# A minibinder against an ORF2/G2P domain protein

## The starting design and its pose

The target was a replication-associated ORF2/G2P domain-containing protein from Pseudomonadota, and the binder had 63 residues. All structures and outcomes here came from model predictions, and none from experiment.

Target sequence: MLKNVAGIWFESKPAEDEWVVRTYQLGNGHKEAVISRPTVWQEVPPHLQQLFGDDWQQMADRDREEKADERREANRQRAARRAKTRVRRSVKVLGLDALLTLTYRENQTDLALCKRHMKEFVRRIRRALPGFVYVAAFERQKRGAWHVHMAVHALPRQLAAANGVKVKSFPVVLAIWRSVTGDLGGSINQKLRKRWSQRSVGKLAAYLSKYMLKAFEDGDDWSNRYSGSAGIEIPEAVRMRFRDAQLAELIGLVFDDVAAGPCELMTWLSRWGDVFFLSTEGPPIS

Starting design: MKVELELKDGILKVRVYTTQDYVEFTLAFLDFAREHGLKNAGKAKVRNYVKDGKQVIDRYIKL

A model of the two together, with the target as the first chain:
């Protein structure tokens, strides 16, 4: 990438002698870390500056215009990847450990209708559960039918009715969905790996977040396939900068800081060794 | 570098004893995987712990 500052051209590149470590404390034993090369701006060598005069700016502008669709598509992909990360972290921060899959008796192909029904469902659920929070993704099945996948807190076993009588929660939740969907016949599938388990939270986070990239792959915007409670706050990273360090030294630092002891980690190392990612899957295995 | 390998049920377990060997082996494995069309080679479950006073790093790669 090139830019001009006060008549001097600069180019961006990954730093060769620096690393940035970002760590996230997401609560309930969920931690994440990223080690990456920062982007630095370097002055284009003086002998090459003459190639970037006024004529170069006009040529760069034409090239930018000709490749606008490619840049727009790349920006959509980056937005979907950021959304995937935000959904994953939202599920972890909220500690969502149950999955409700909302469906219809027949193949429902109208996404806008699914969204209206889900919004009404949430409104009614909050009357019975005022602290109800969720993160949801809309999945299109091969037949074109839409499913709503809602990450939620595991429901209490019973709810209090208006007269103080306690009733089982799942029949109430199902009845609300059926009432919202009317003649379309609603159904709910509830999946729990282990009730109130942080390992289930981690697996649910990974599962739900993939739909943000699937939306991009389907040619859609991730925001059309997402719904979630307002006001979800994700802690900012602790950021550390290192010069002349080796990646292995920084991985050791990250292991000691976020993953000390015998615990299961999900890791990823980029093809070129310039990005390392780590997440914990829950509290340490004792 | 000391590297111990075990393959069971389609999962390659790689055991190393330093983060330097972890990085070196993983990067070499990524080059090998690229050349042979193996997918998902960069992503793995890892356990990092101390056994008999020594650091142990186990990487579990699904093939």
């Amino acid at each position: 990438m090139l830019k001009n500052v006060a008549g001097i051209w600069f180019e961006s590149k990954p730093a060769e002698d620096e690393w940035v470590v970002r760590t996230y404390q997401l609560g309930n034993g969920h931690k994440e870390a990223v080690i990456s090369r920062p982007t630095v701006w370097q002055e284009v060598p003086p002998h090459l500056q003459q190639l970037f005069g006024d004529d170069w700016q006009q040529m760069a502008d034409r090239d930018r215009e000709e490749k606008a669709d490619e840049r727009r598509e790349a920006n959509r992909q980056r937005a979907a990847r950021r959304a995937k990360t935000r959904v994953r972290r939202s599920v972890k921060v909220l500690g969502l450990d149950a999955l409700l899959t909302l469906t219809y008796r027949e193949n429902q192909t109208d996404l806008a209708l699914c969204k209206r029904h889900m919004k009404e469902f949430v409104r009614r659920i909050r009357r019975a559960l005022p602290g109800f929070v969720y993160v949801a993704a809309f999945e299109r099945q091969k037949r074109g039918a839409w499913h709503v996948h809602m990450a939620v807190h595991a429901l209490p076993r019973q709810l209090a009715a208006a007269n103080g009588v306690k009733v089982k929660s799942f029949p109430v939740v199902l009845a609300i969905w059926r009432s919202v969907t009317g003649d379309l016949g609603g159904s709910i599938n509830q999946k729990l790996r282990k009730r109130w388990s942080q390992r289930s939270v981690g697996k649910l986070a990974a599962y739900l977040s993939k739909y943000m990239l699937k939306a991009f792959e389907d040619g859609d915007d991730w925001s059309n396939r997402y719904s979630g409670s307002a006001g979800i706050e994700i802690p900012e990273a602790v950021r550390m900068r290192f010069r002349d360090a080796q990646l292995a030294e920084l991985i050791g630092l990250v292991f000691d800081d976020v993953a000390a002891g015998p615990c299961e980690l999900m890791t990823w190392l980029s093809r070129w060794g310039d990005v390392f990612f780590l997440s914990t899957e829950g509290p340490p295995i004792s | 570098m000391k590297v111990e390998l075990e393959l069971k049920d389609g999962i390659l377990k790689v055991r190393v004893y330093t983060t330097q060997d972890y990085v070196e082996f993983t990067l070499a494995f990524l080059d090998f995987a690229r050349e042979h069309g193996l997918k998902n080679a960069g992503k793995a479950k890892v356990r990092n712990y101390v056994k008999d006073g020594k650091q142990v790093i186990d990487r579990y790669i699904k093939l």

Binder strand 3 paired with a target strand, with Gly42, Ala44 and Val46 making backbone hydrogen bonds to target Leu269, Thr267 and Leu265. Binder helix 1 lay against Leu269 and the target helix carrying Ala248, Ile251 and Phe255, while binder Arg47 formed a salt bridge with target Glu264.

Each variant was built on and compared with the reference, meaning the best design so far. All substitutions were in the binder.

## Helix 1 and the paired strand

The variant carrying p.Tyr22Asp and p.Arg34Asp underperformed heavily in silico. Tyr22 had packed on target Ile251 and Phe276 and hydrogen-bonded to Thr267, while Arg34 had lain against the like-charged target Arg271. The variant had no reliable pose. A carboxylate in the nonpolar surroundings of position 22 was a plausible cause, though neither substitution was tested alone.

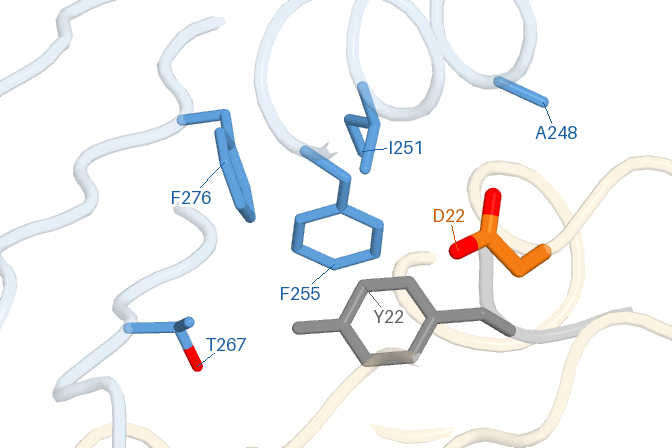
The p.Tyr22Asp variant laid onto the earlier pose near target Ile251, Thr267 and Phe276, with the old side chain gray, the new one orange and target residues blue. Dashes in these pictures mark polar contacts in a single prediction; the description keeps to bonds found in a majority of the models.

With p.Val23Ile and p.Lys45Phe, the predicted effect was neutral. On helix 1, Ile23 kept target Ala248 and exchanged Leu247 for Ile251. On strand 3, Phe45 kept Met266 and added Glu264. Binder Thr19 and Gln20 lost Ala248 as other helix residues gained packing, so gains and losses may have cancelled.

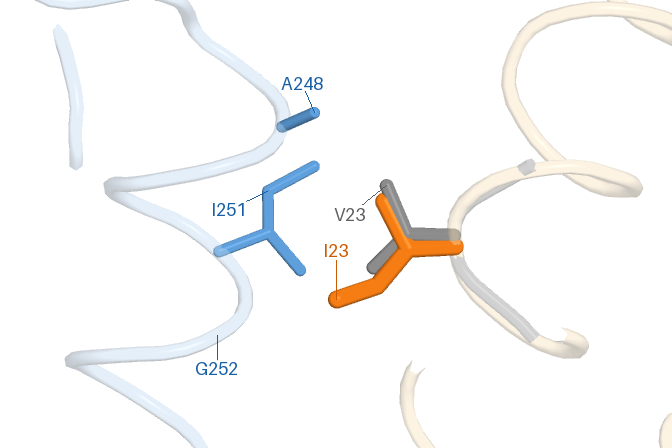
p.Val23Ile near target Ala248, Ile251 and Gly252, with the old binder laid onto the new pose.

Combining p.Ala44Tyr with p.Val46Ile had a strongly negative predicted effect. Both original residues had hydrogen-bonded to the target strand, and Val46 had also packed on its Leu265 and Thr267. No dependable pose remained, perhaps because the larger side chains kept the strands apart.

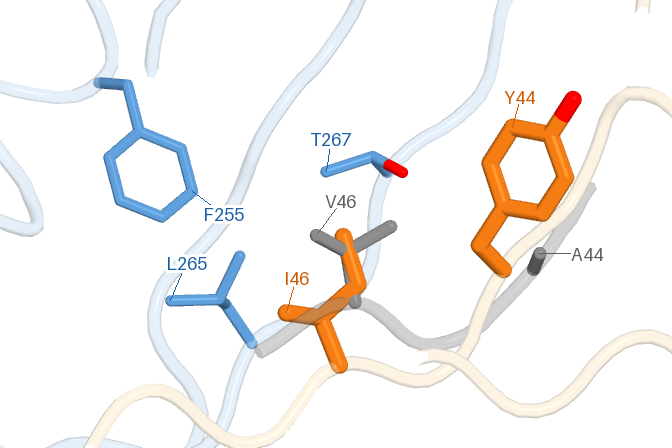
p.Val46Ile and p.Ala44Tyr with target Phe255, Leu265 and Thr267.

The pair p.Lys43Tyr and p.Ala44Arg fell far below the reference in silico. Lys43 had rested on target Met266, and Ala44 had paired with Thr267. The variant could not be placed with confidence, which again suggested crowding along strand 3.

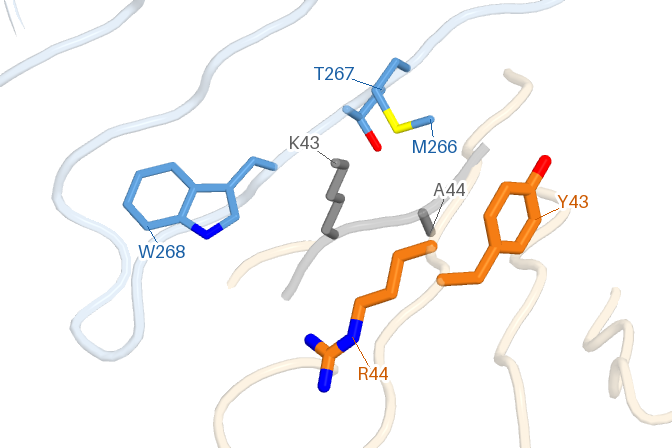
p.Ala44Arg and p.Lys43Tyr laid onto the earlier pose beside target Met266, Thr267 and Trp268.

A variant with p.Val3Ile and p.Lys43Glu outperformed the starting design in silico and became the reference. Loop position 3 made no lasting target contact in either form, and Glu43 packed on target Met266 as lysine had. Binder Thr19 moved from target Ala248 to Gly252 and Asp256, hydrogen-bonding to the latter. That shift may have helped, but the substituted residues' own contacts did not explain the gain.

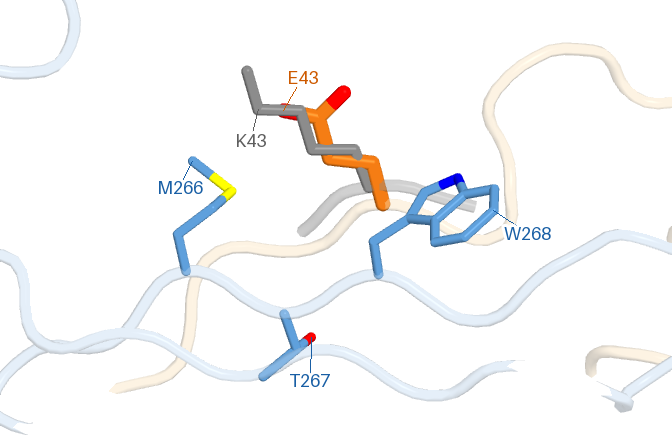
p.Lys43Glu beside target Met266, Thr267 and Trp268.

On its own, p.Ala44Asn had a negative predicted effect. Asn44 kept the backbone pairing with target Thr267 but lost alanine's additional hydrogen bond to that residue. Binder Tyr22 gained a bond to Thr267, while Val46 came away from target Phe255. Even a modest polar side chain seemed to fit here less well than a methyl group.

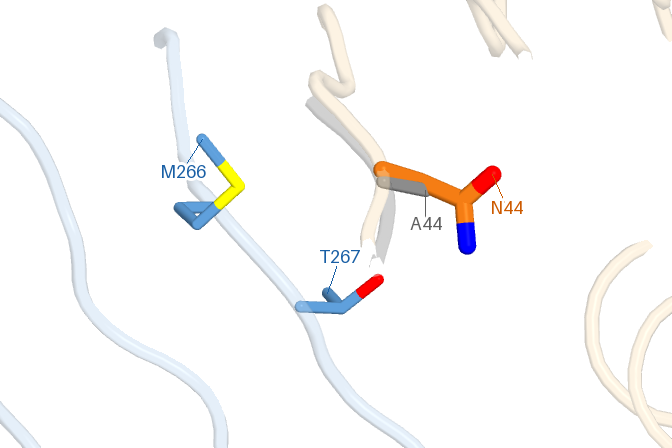
p.Ala44Asn beside target Met266 and Thr267.

## The packing around target Phe255 and Leu269

For p.Leu30Phe with p.Ile57Tyr, the predicted effect was severely negative. Leu30 on helix 1 had packed against target Leu269 and Arg271, and Ile57 on strand 4 against Phe255. No trustworthy pose emerged, and either rigid ring might have overfilled a space suited to an aliphatic side chain.

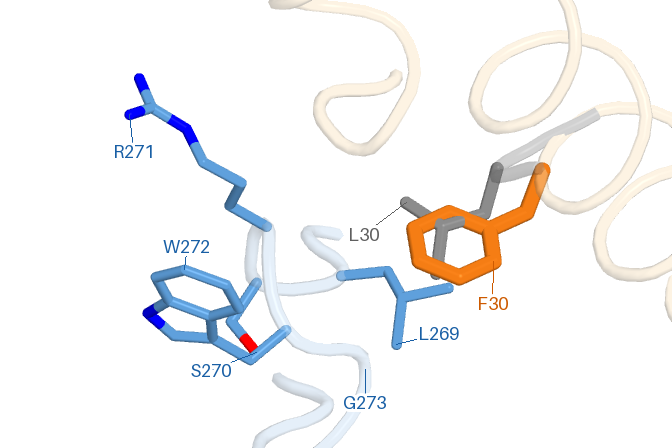
p.Leu30Phe beside the target stretch from Leu269 to Gly273.

Introducing p.Leu30Trp and p.Val46Phe led to marked underperformance in silico. Leu30 had covered target Leu269, and Val46 had packed between target Phe255 and Leu265 while pairing with the latter's backbone. The pose became uncertain, consistent with too much bulk at one or both sites.

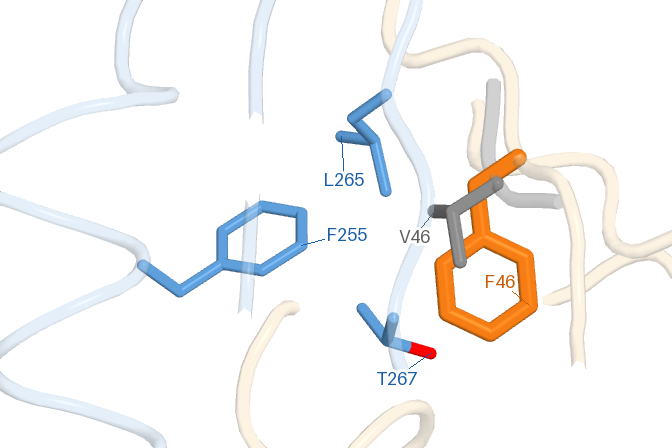
p.Val46Phe among target Phe255, Leu265 and Thr267.

Together, p.Val23Ile and p.Leu30Lys performed on a par with the reference in silico. Ile23 touched target Ala248 and Ile251 just as valine had. Lys30 kept Leu269 and Arg271 and reached Gly273, so its flexible hydrocarbon stem apparently stood in for leucine. Binder Tyr22 gained a hydrogen bond to target Thr267, but Thr19 lost Gly252 and Asp256.

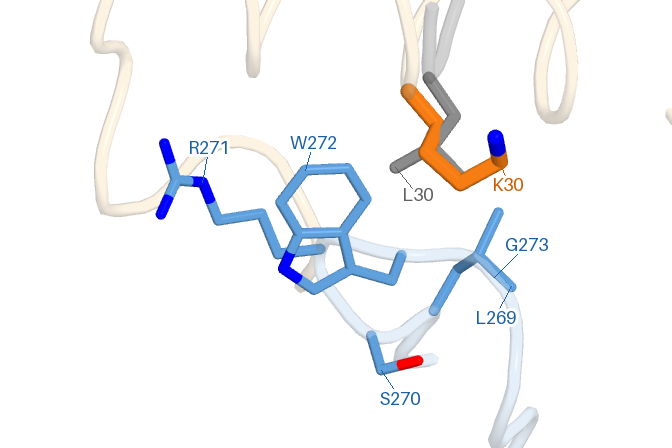
p.Leu30Lys beside the target stretch from Leu269 to Gly273.

The predicted effect of p.Tyr17Arg with p.Tyr22Phe was positive, and both were carried forward. Loop position 17 had no persistent target contact before or after. Phe22 packed on target Phe255 as tyrosine had, and binder Val46 gained packing on target Thr267. Dropping the hydroxyl may have suited this nonpolar patch, although the credit could not be divided between the substitutions.

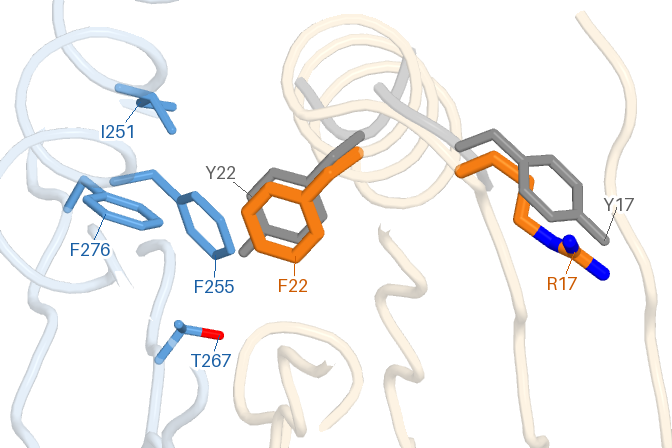
p.Tyr22Phe and p.Tyr17Arg, with target Ile251, Phe255, Thr267 and Phe276.

The single substitution p.Phe22Ile underperformed by a wide margin in silico. Ile22 still reached target Phe255, but binder Thr19 lost its packing on Gly252 and Asp256, and Val46 its packing on Thr267. Hydrophobicity alone thus seemed insufficient, and the flat ring probably helped seat the helix.

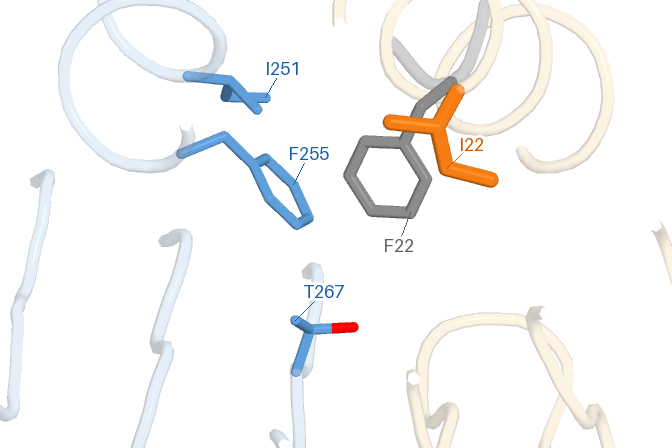
p.Phe22Ile among target Ile251, Phe255 and Thr267.

## The target's Arg271 loop and the binder's strands

Pairing p.Arg34Glu with p.Lys45Ala gave a large negative predicted effect. In this reference, Arg34 hydrogen-bonded to the backbone of target Arg271 and packed on Arg271 and Trp272. Glu34 only grazed Arg271, despite its complementary charge. Position 45 touched the target lightly in both forms, so the lost arginine contacts were the likelier cause.

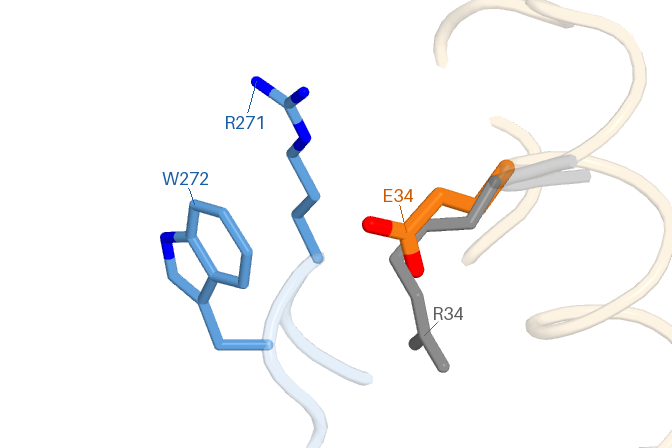
p.Arg34Glu beside target Arg271 and Trp272.

The variant with p.Glu43Ser and p.Ala44Arg underperformed in silico. The short Ser43 merely brushed target Met266, on which glutamate had packed. Arg44 preserved the backbone pairing with Thr267, but its side chain added no contact. Thinner packing at 43 or bulk at 44 could each have been responsible.

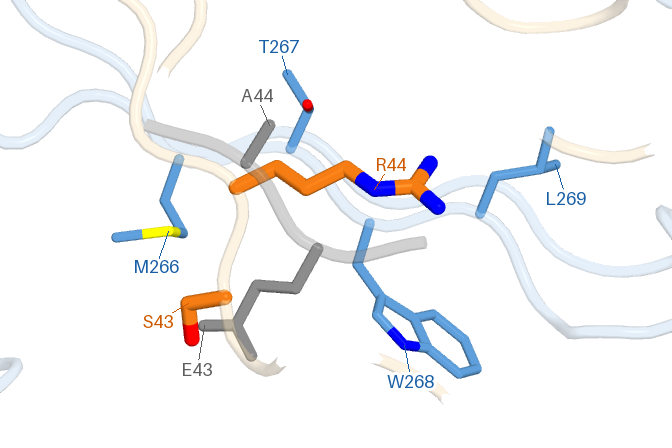
p.Ala44Arg and p.Glu43Ser along target Met266 to Leu269.

A negative predicted effect followed p.Arg34Tyr with p.Gly42Tyr. Tyr34 packed on and hydrogen-bonded to target Arg271, but lacked arginine's bond to its backbone and the contact with Trp272. In the binder loop, Tyr42 kept the backbone bond to target Leu269 and added packing on Arg271. That addition apparently did not offset the losses, and replacing a flexible glycine may have had its own cost.

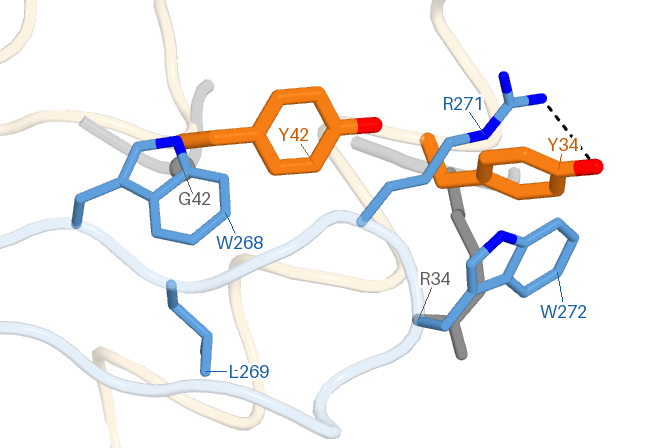
p.Gly42Tyr and p.Arg34Tyr near target Trp268, Leu269, Arg271 and Trp272.

With p.Lys45Ile and p.Ile57Val, the design underperformed badly in silico. Lys45 had only skimmed target Leu265, Met266 and Glu281, whereas Ile57 had packed on Phe255. No credible pose was obtained. Shortening residue 57 may have loosened that packing, but the contacts did not explain so large a drop.

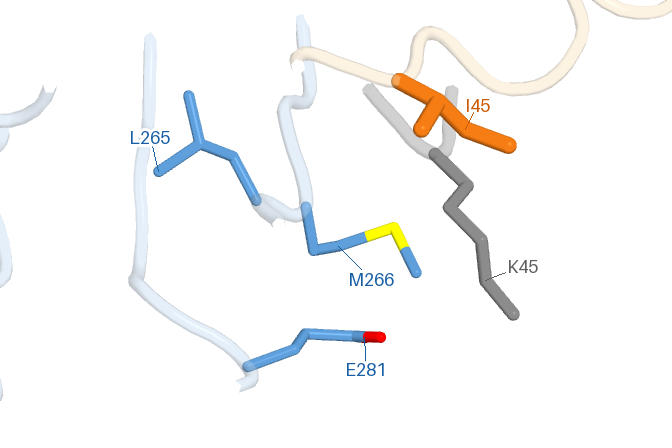
p.Lys45Ile laid onto the earlier pose near target Leu265, Met266 and Glu281.

The predicted effect of p.Phe22Leu with p.Arg34Trp was sharply negative. Leu22 hardly reached target Phe255, and Trp34 packed on Arg271 without the backbone hydrogen bond or the Trp272 contact. Binder Thr19 slid from target Asp256 back toward Ala248, suggesting that the helix had lost support at both substituted sites.

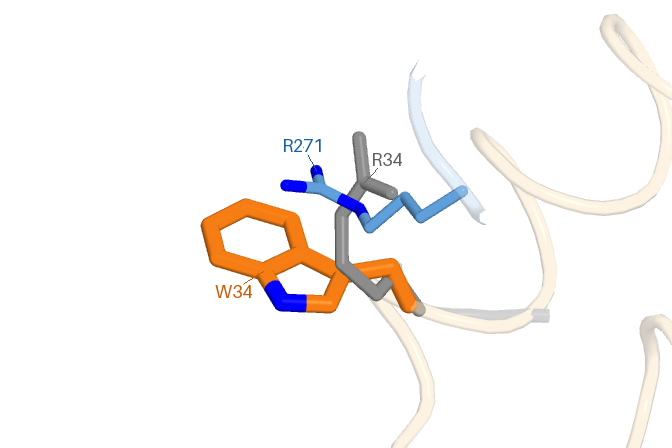
p.Arg34Trp beside target Arg271, with the old binder laid onto the new pose.

Alone, p.Gln55Arg outperformed the reference in silico and was kept. On strand 4, Gln55 had made only a glancing contact with target Phe255, whereas Arg55 formed a salt bridge with Asp256. The longer, positively charged side chain suited this acidic residue, and the bridge appeared to outweigh the packing lost by binder Val46 on Thr267 and Asn48 on Phe255.

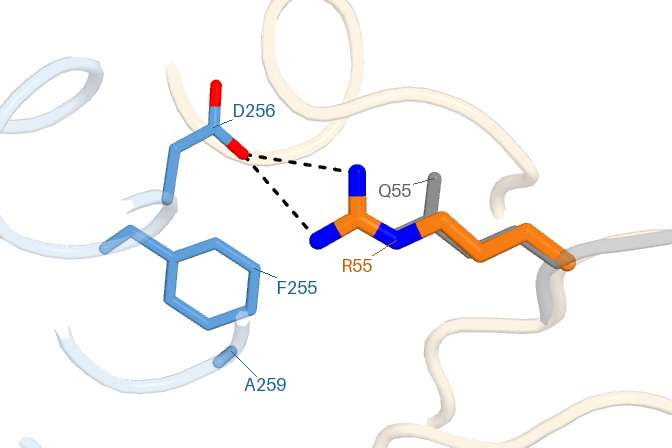
p.Gln55Arg near target Phe255, Asp256 and Ala259.

## The resulting complex

The best design carried p.Val3Ile, p.Tyr17Arg, p.Tyr22Phe, p.Lys43Glu and p.Gln55Arg. It far outperformed the starting design in silico, and its interface was predicted with confidence.

Final design: MKIELELKDGILKVRVRTTQDFVEFTLAFLDFAREHGLKNAGEAKVRNYVKDGKRVIDRYIKL

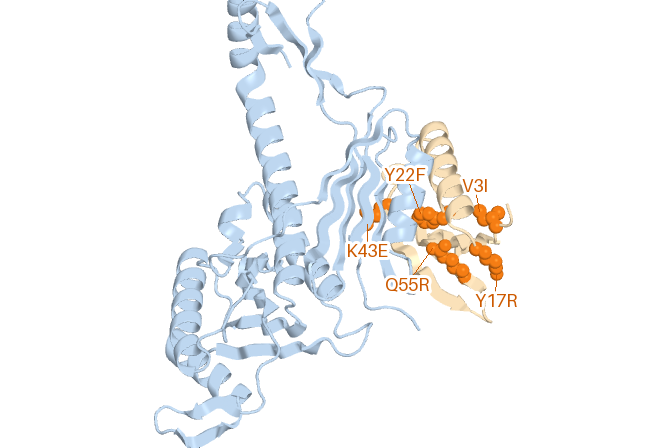
The whole final complex, with the target pale blue, the binder pale orange and side chains that differ from the start as orange spheres.

## What this target wants from a binder

The predictions favored a binder strand paired with target Leu265, Thr267 and Leu269 through Val46, Ala44 and Gly42, with binder Asn48 extending the pairing to Cys263. Alanine was preferred at 44, where every variant with a larger residue underperformed. Position 43 seemed to need enough length to rest on target Met266.

Target Phe255 was the hydrophobic centre, surrounded by binder Thr19, Phe22, Val46 and Ile57. The predictions favored an aromatic ring at 22, valine at 46 and isoleucine at 57, although alternatives at 46 and 57 were only tried in pairs. Position 23 accepted valine or isoleucine against target Ala248 and Ile251. Position 30 accepted leucine or lysine against Leu269, while variants with rings there fared poorly.

Around this core, the favored polar residues were binder Arg55 and Thr19 at target Asp256, Arg47 at Glu264, and Arg34 at the backbone of Arg271. The predictions argued against adding bulk at 44 or 46, removing the ring at 22, or replacing Arg34 merely because it lay beside another arginine.